User: A tryptophan on a helix stands out at the site I am studying on a DUF6197 family protein from Streptomyces violascens. How does my nanobody sit against it?

The target sequence is: MPRVRYSPESALITRDPIAILQWAACHIEEVGLHQGREVFAGAGRTVTLACSPRGAIDVAAGDGRRSGDRYYDTDAIRRGRARALRIFAEHLAGHPLEGGDPRDAEDLHCGVIDQWSNAPGRTAAEAAQALRTAADPTEPIF

The starting nanobody is: QVQLQESGGGLVQAGGSLRLSCAASGNTFSLFLMGWYRQAPGKEREFVAAISRKGYPIYADSVKGRFTISRDNAKNTVYLQMNSLKPEDTAVYYCASGYGEYWGQGTQVTVSS

Predicted complex (target, then binder):
Amino acid sequence: MPRVRYSPESALITRDPIAILQWAACHIEEVGLHQGREVFAGAGRTVTLACSPRGAIDVAAGDGRRSGDRYYDTDAIRRGRARALRIFAEHLAGHPLEGGDPRDAEDLHCGVIDQWSNAPGRTAAEAAQALRTAADPTEPIF
Amino acid sequence: QVQLQESGGGLVQAGGSLRLSCAASGNTFSLFLMGWYRQAPGKEREFVAAISRKGYPIYADSVKGRFTISRDNAKNTVYLQMNSLKPEDTAVYYCASGYGEYWGQGTQVTVSS
Repeated sequence: MPRVRYSPESALITRDPIAILQWAACHIEEVGLHQGREVFAGAGRTVTLACSPRGAIDVAAGDGRRSGDRYYDTDAIRRGRARALRIFAEHLAGHPLEGGDPRDAEDLHCGVIDQWSNAPGRTAAEAAQALRTAADPTEPIF
Repeated sequence: QVQLQESGGGLVQAGGSLRLSCAASGNTFSLFLMGWYRQAPGKEREFVAAISRKGYPIYADSVKGRFTISRDNAKNTVYLQMNSLKPEDTAVYYCASGYGEYWGQGTQVTVSS
């Protein structure tokens, strides 16, 4: 993956958390599901590596993971990513995930997602379907 | 390198329709996800719709039910059918590919009340 840099094009791709989830599903179908402790399978361009659903959300939200580049609108990226992570985690859990401290909420959401995606036998197709189901307008959003 | 060329923009009254086209040329093997973005004056560019190589569409909430994205892989062309247009849809519409690596020059859509 090229480094995600701030630009009108990059910063504006994925602010809608529902679109982020749908984009993440398309991404994981293209690159494959990666399981394990690491979000991305190995070294190289992030957008070409098999990844966990959390990694697919990062890519879809415009988070270049290896970019510390000030060209990105980091607040917009963080908000869209955080909302998509919450929606997906709560979908997988089947109920709201109320963290007391907002600073810990993302860790909770990522933990729920990672535990689900690392289950033995989980497939890219299942992950893509789960992301699309979480994005379904008829699903509860907590 | 990939070049993207939009067409089909113009002036239309509210409630009307337009169809935008985006033709891709060059080395198009990397175009697994293609999309449309728009930028109104004084606003940030925002996502409108995207479509995967397999034809799965993705829409922003603001356009669902009114816009339809489609793709002809044989022609390397993506289409955006825009129905029930509103003044709020007035913007320059940009075609883009991948994760923002390639962008067209944009086509103006103006919706009058």

Advisor: Every structure here is predicted, and every change in binding is judged by a computed interface score, with no laboratory measurement. That tryptophan is target W23, and binder L33, F47, I58 and Y99 gather around it. Binder F32 lies against target E30, while binder Y56 covers target C26 and R132. Salt bridges join binder E44, R53 and E101 to target R15, E30 and R45, respectively. Each variant is built on and compared with the incumbent, the best design so far.

User: What does F32S+Y56F do to the binder?

Advisor: The modelled interface deteriorates. In CDR1, serine removes the ring that rests on target E30. In CDR2, phenylalanine takes the hydroxyl off the ring beside target C26 and R132. The variant has no reliable placement, and the two effects cannot be separated.

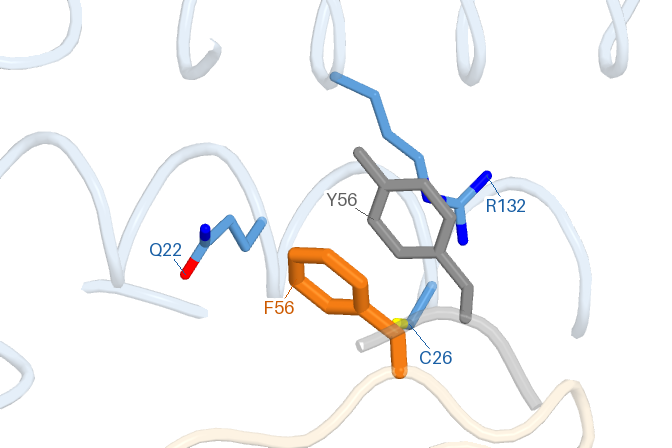
Binder Y56F is shown near target Q22, C26 and R132, with the old side chain gray, the new one orange and target residues blue. Throughout, dashed lines are the polar contacts of just the one model drawn; the text counts only contacts that most of the models share.

User: What about Y56I+G98V?

Advisor: It is inferior by the score. Isoleucine replaces the flat ring over target C26 and R132, and valine adds bulk in CDR3 where glycine only grazes target W23. Either branched side chain might fit poorly, but the new contacts are too uncertain to tell.

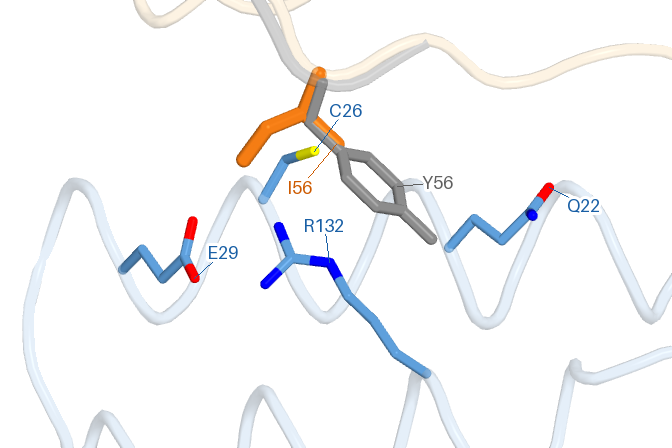
Y56I is laid onto the earlier pose beside target Q22, C26, E29 and R132.

User: How does I58F fare alone?

Advisor: It is expected to reduce affinity. Binder I58, in CDR2, nestles against target A19, Q22 and W23, neighbours on one helix face. No dependable pose emerges with phenylalanine, perhaps because its ring is too large for that space.

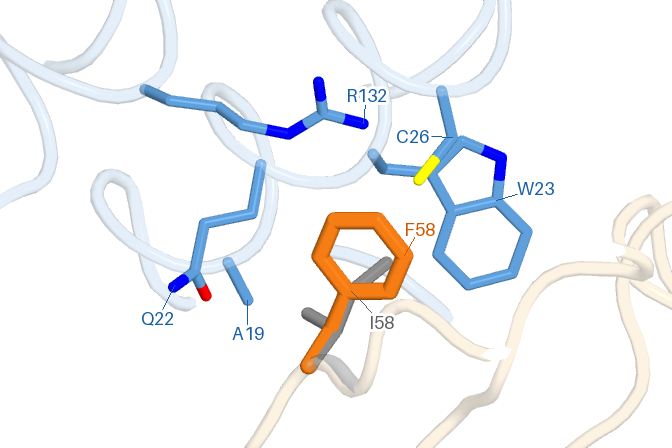
I58F is overlaid on the earlier pose near target A19, Q22 and W23.

User: And L33Y+Y56W?

Advisor: The modelled interface deteriorates, so the starting design remains the incumbent. Both mutations enlarge a contacting residue: L33 in CDR1 meets target W23, and Y56 meets target C26 and R132. Crowding is plausible, though the uncertain pose cannot show which is responsible.

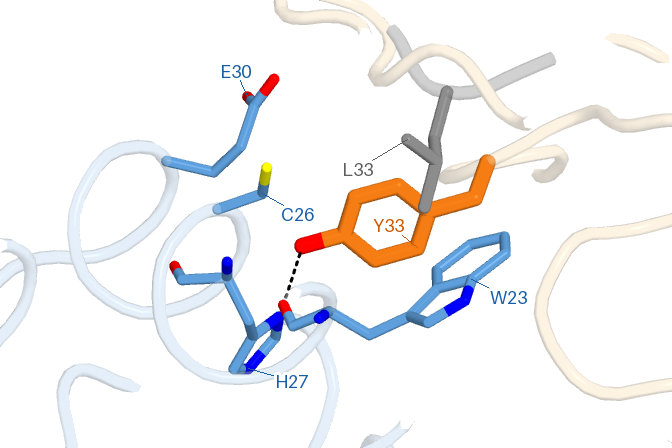
L33Y appears with target W23, C26, H27 and E30.

User: What happens with G98A+G100A?

Advisor: The modelled interface improves, and this variant becomes the incumbent. The direct contacts of these CDR3 residues are faint: A98 brushes target W23 as glycine does, and A100 just reaches target A11, where glycine has no steady partner. The pose shifts, however, bringing binder F29 onto target V47, binder F32 onto target H27 and binder W103 onto target A11. Alanine allows fewer backbone shapes than glycine, so the pair may work by steadying the loop. Neither mutation can be credited alone.

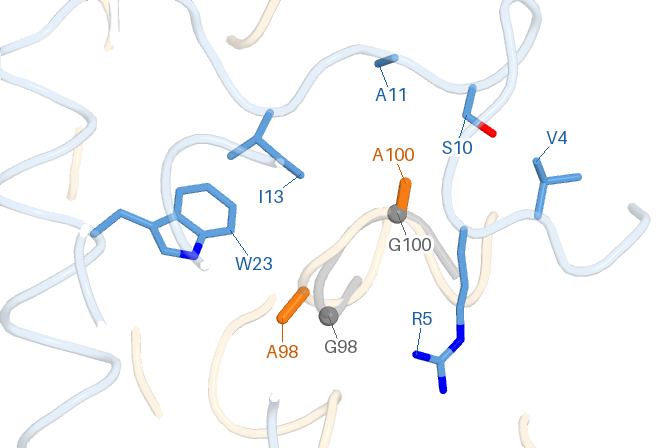
G98A+G100A is shown with target residues including S10, A11, I13 and W23.

User: With those alanines in place, what does Y56E do?

Advisor: It is expected to reduce affinity sharply. In the incumbent, Y56 leans on target R132. Glutamate could in principle pair with that arginine, but no credible pose supports such a bridge. The broad surface of the ring probably matters more here than an opposite charge.

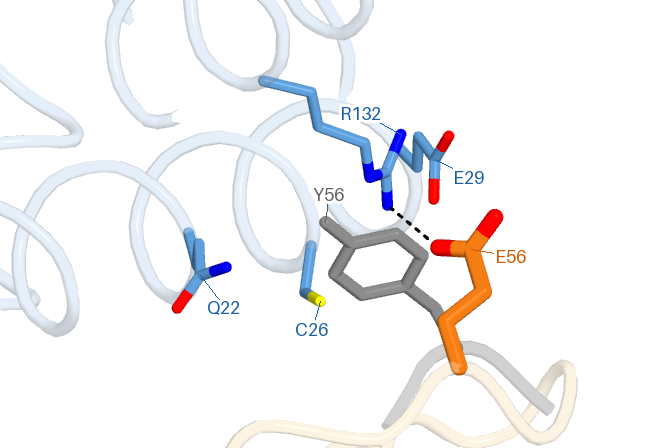
Y56E is drawn beside target Q22, C26, E29 and R132.

User: How does L33F compare?

Advisor: It is inferior by the score. Leucine rests against target W23, while the phenylalanine variant cannot be placed with confidence. Both side chains are hydrophobic, which suggests that the trouble is the size or rigidity of the ring.

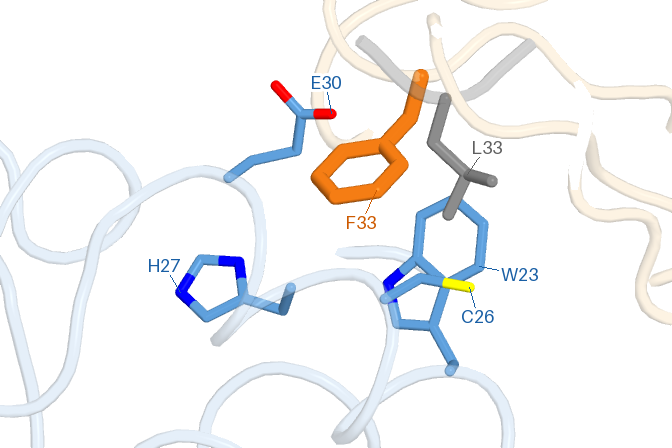
L33F is seen alongside target W23, C26, H27 and E30.

User: What comes of F32W+L33V?

Advisor: The score is about level, and the incumbent stays. The pose, though, is different. Binder F32 and L33 touch target H27, E30 and W23, whereas binder W32 meets target Q115 and binder V33 meets target L108, G111 and V112. Because these residues now face another patch, the tie does not show that the original site tolerates them.

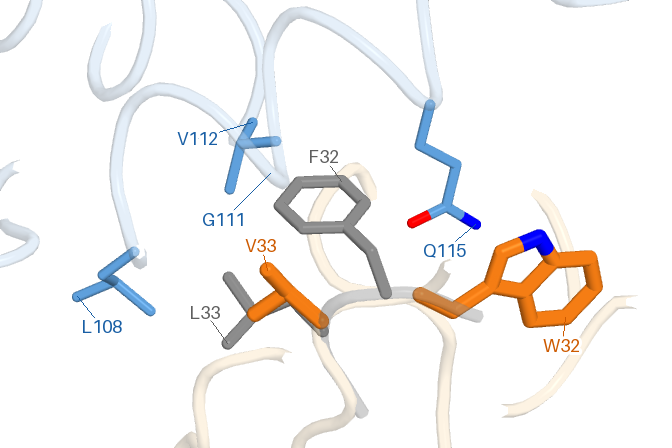
F32W+L33V is shown near target L108, G111, V112 and Q115, with the old binder laid onto the new pose.

User: What is the effect of Y99F?

Advisor: The modelled interface deteriorates greatly. Binder Y99, in CDR3, hydrogen bonds to target H27 and packs against target V47 and V59. Phenylalanine lacks only the hydroxyl, yet no trustworthy pose remains. That points to the hydrogen bond as an important anchor.

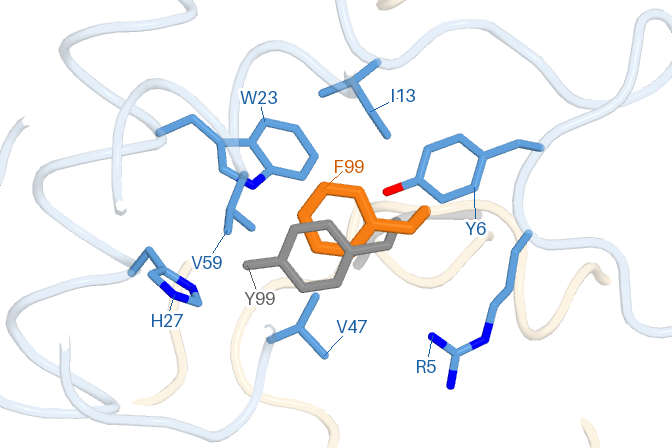
Y99F is placed on the earlier pose among target W23, H27, V47 and V59.

User: And I58Y?

Advisor: It is far inferior by the score. Isoleucine's fit against target A19, Q22 and W23 gives way to an uncertain placement. Together with I58F, this suggests that the helix face leaves too little room for an aromatic ring.

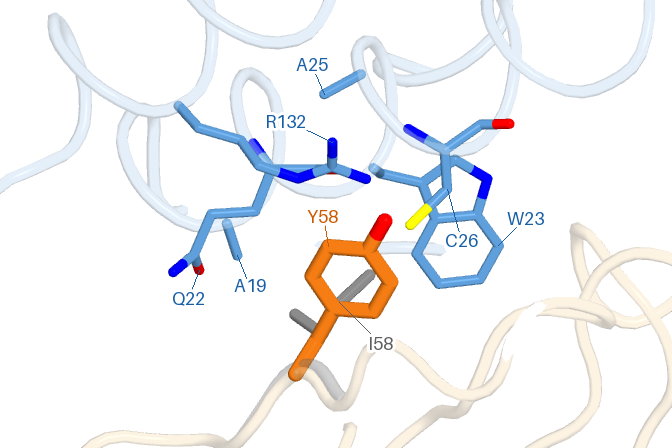
I58Y is superposed on the earlier pose by target A19, Q22, W23 and C26.

User: What does L33K do?

Advisor: A large reduction in affinity is expected. Leucine offers target W23 a nonpolar surface, while lysine brings a charge and yields no convincing pose. Lysine can interact favorably with aromatic rings, but here the cost of stripping water from its charge may dominate.

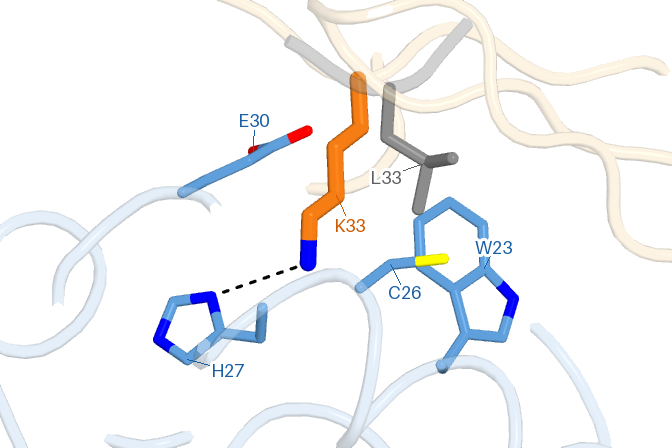
L33K is pictured with target W23, C26, H27 and E30.

User: How about I58E?

Advisor: The modelled interface deteriorates severely, with no settled pose. Glutamate puts a charge where isoleucine covers target A19, Q22 and W23. Lost hydrophobic packing is a likely cause. Repulsion may add to it, since target D16 is nearby and already close to binder D61 in the starting design.

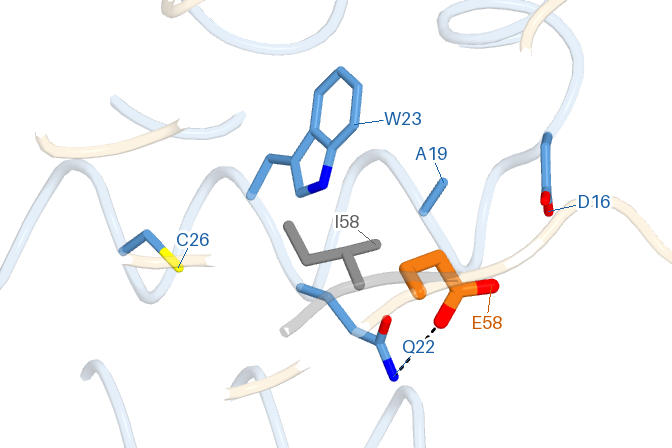
I58E is displayed near target D16, A19, Q22 and W23.

User: What follows from F32Q?

Advisor: The variant is inferior by the score. The incumbent's F32 lies across target H27 and E30. Glutamine is polar and more flexible, so it may not replace that flat surface, although its own contacts cannot be read reliably.

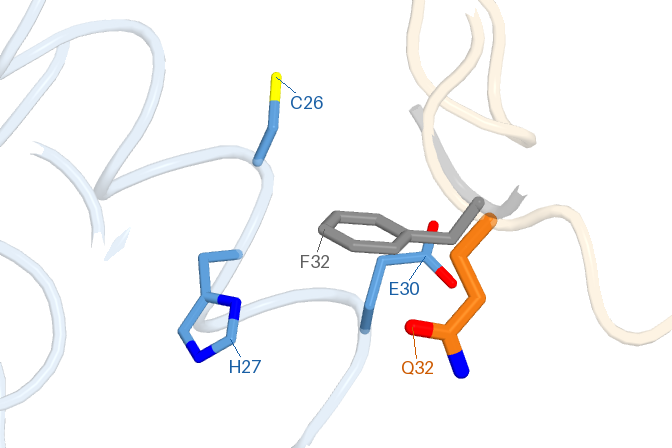
F32Q appears beside target C26, H27 and E30.

User: Where does Y99S land?

Advisor: It is expected to reduce affinity greatly. Tyrosine reaches target H27 with its hydroxyl and target V47 and V59 with its ring, whereas serine gives no clear pose. Serine's hydroxyl is probably held too close to the backbone. Read with Y99F, this implies that ring and hydroxyl are needed together.

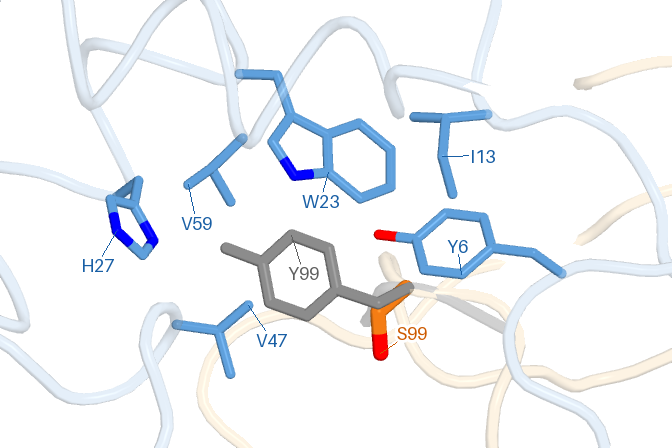
Y99S is set on the earlier pose with target W23, H27, V47 and V59.

User: And the pair Y99W+A100W?

Advisor: It is far inferior by the score. The tyrosine that bonds to target H27 is gone, and a bulky indole replaces the alanine that skims target A11. Adjacent tryptophans may overfill the space, but the placement is unreliable and neither mutation is isolated.

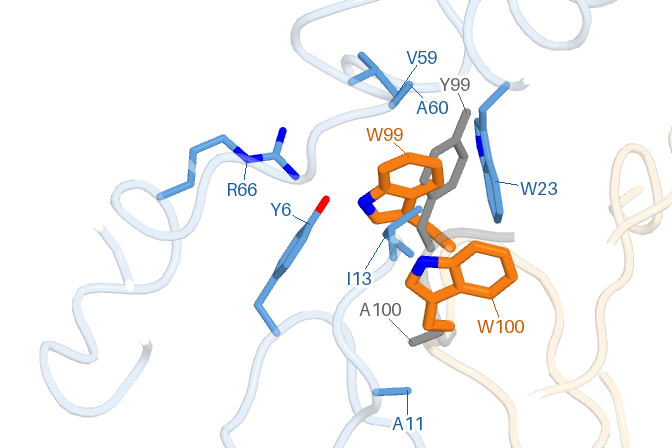
Y99W+A100W is laid onto the earlier pose near target A11, I13, W23 and V59.

User: What happens with L33M?

Advisor: It is expected to enhance affinity, and it joins the two alanines in the incumbent. Methionine keeps leucine's contact with target W23 and also touches target C26. The pose shifts, and binder A50 now meets target W23 as well. Being uncharged, unbranched and flexible, methionine may mould to this helix surface better than leucine or a ring.

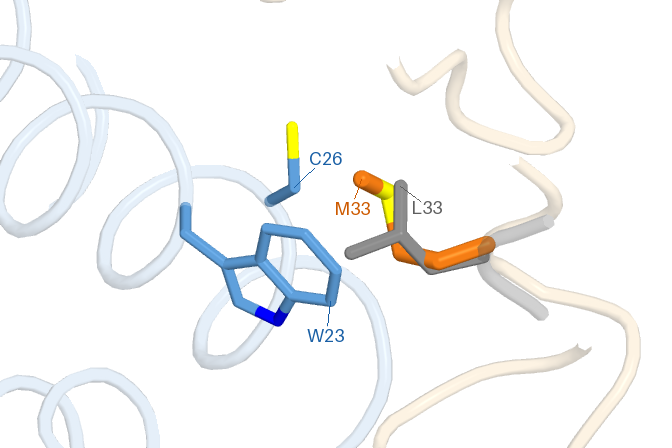
L33M is shown against target W23 and C26.

User: How does F29Q fare?

Advisor: The modelled interface improves, so F29Q is carried forward too. Before the mutation, this CDR1 phenylalanine contacts target E30, V31, V47 and T48, whereas glutamine has no steady target partner. As the pose shifts, binder Y56 regains target C26 and binder F32 leaves target H27. The contacts do not readily explain the gain, though removing the ring may let the rest of the binder settle better.

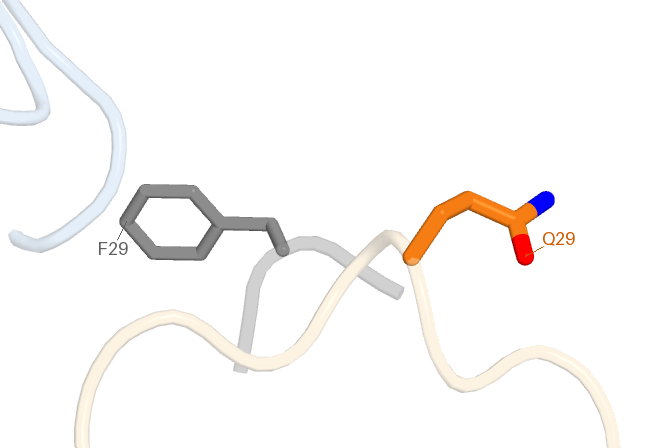
F29Q is shown with the old binder laid onto the new pose and no target residue close enough to draw.

User: What does M33L do in this background?

Advisor: It is inferior by the score, so methionine stays. The pose shifts, but leucine touches target W23 and C26 just as methionine does. Reaching C26 therefore cannot by itself explain methionine's advantage, which holds in both backgrounds and may reflect a finer difference in fit.

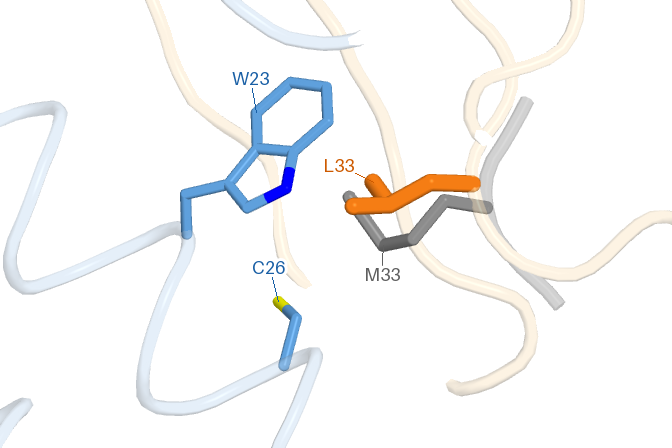
M33L is drawn with target W23 and C26.

User: Which design is best overall?

Advisor: It is the one carrying F29Q+L33M+G98A+G100A, with this sequence: QVQLQESGGGLVQAGGSLRLSCAASGNTQSLFMMGWYRQAPGKEREFVAAISRKGYPIYADSVKGRFTISRDNAKNTVYLQMNSLKPEDTAVYYCASAYAEYWGQGTQVTVSS

It is far superior to the start by the score. Its predicted interface is moderately confident, and whether it really binds is unknown.

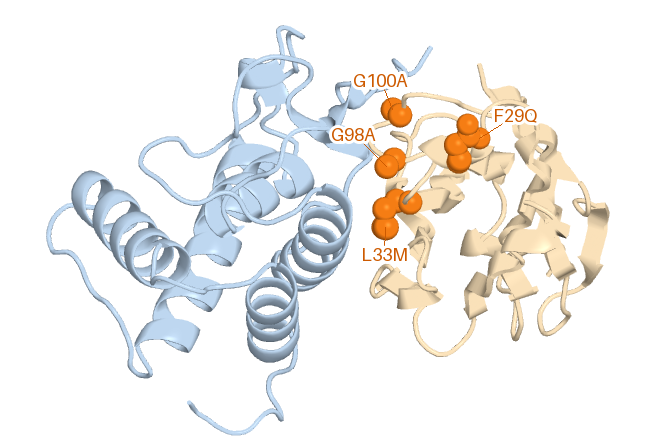
The whole final complex has the target in pale blue and the binder in pale orange, with side chains that differ from the start as orange spheres.

User: What does this target want from a binder?

Advisor: The predictions favor a close, largely nonpolar fit around target W23, supplied by binder M33, F47, A50, I58 and Y99. On the binder, they favor flexible methionine at 33, compact isoleucine at 58, and tyrosine at 99, which in the final model hydrogen bonds to target W23 and H27 while covering target V47 and V59. They also favor keeping binder F32 against target E30 and binder Y56 against target C26 and R132. Alanines at 98 and 100, taken together, and glutamine at 29 appear to help indirectly.

Around this core, binder R53 and E101 form salt bridges with target E30 and R45, and binder Y37 hydrogen bonds to the backbone of target L12, although no variant tests these positions.

The predictions argue against aromatic rings at binder positions 33 and 58, against the charges tried at 33, 56 and 58, against a polar replacement for F32, and against giving up either the ring or the hydroxyl of Y99.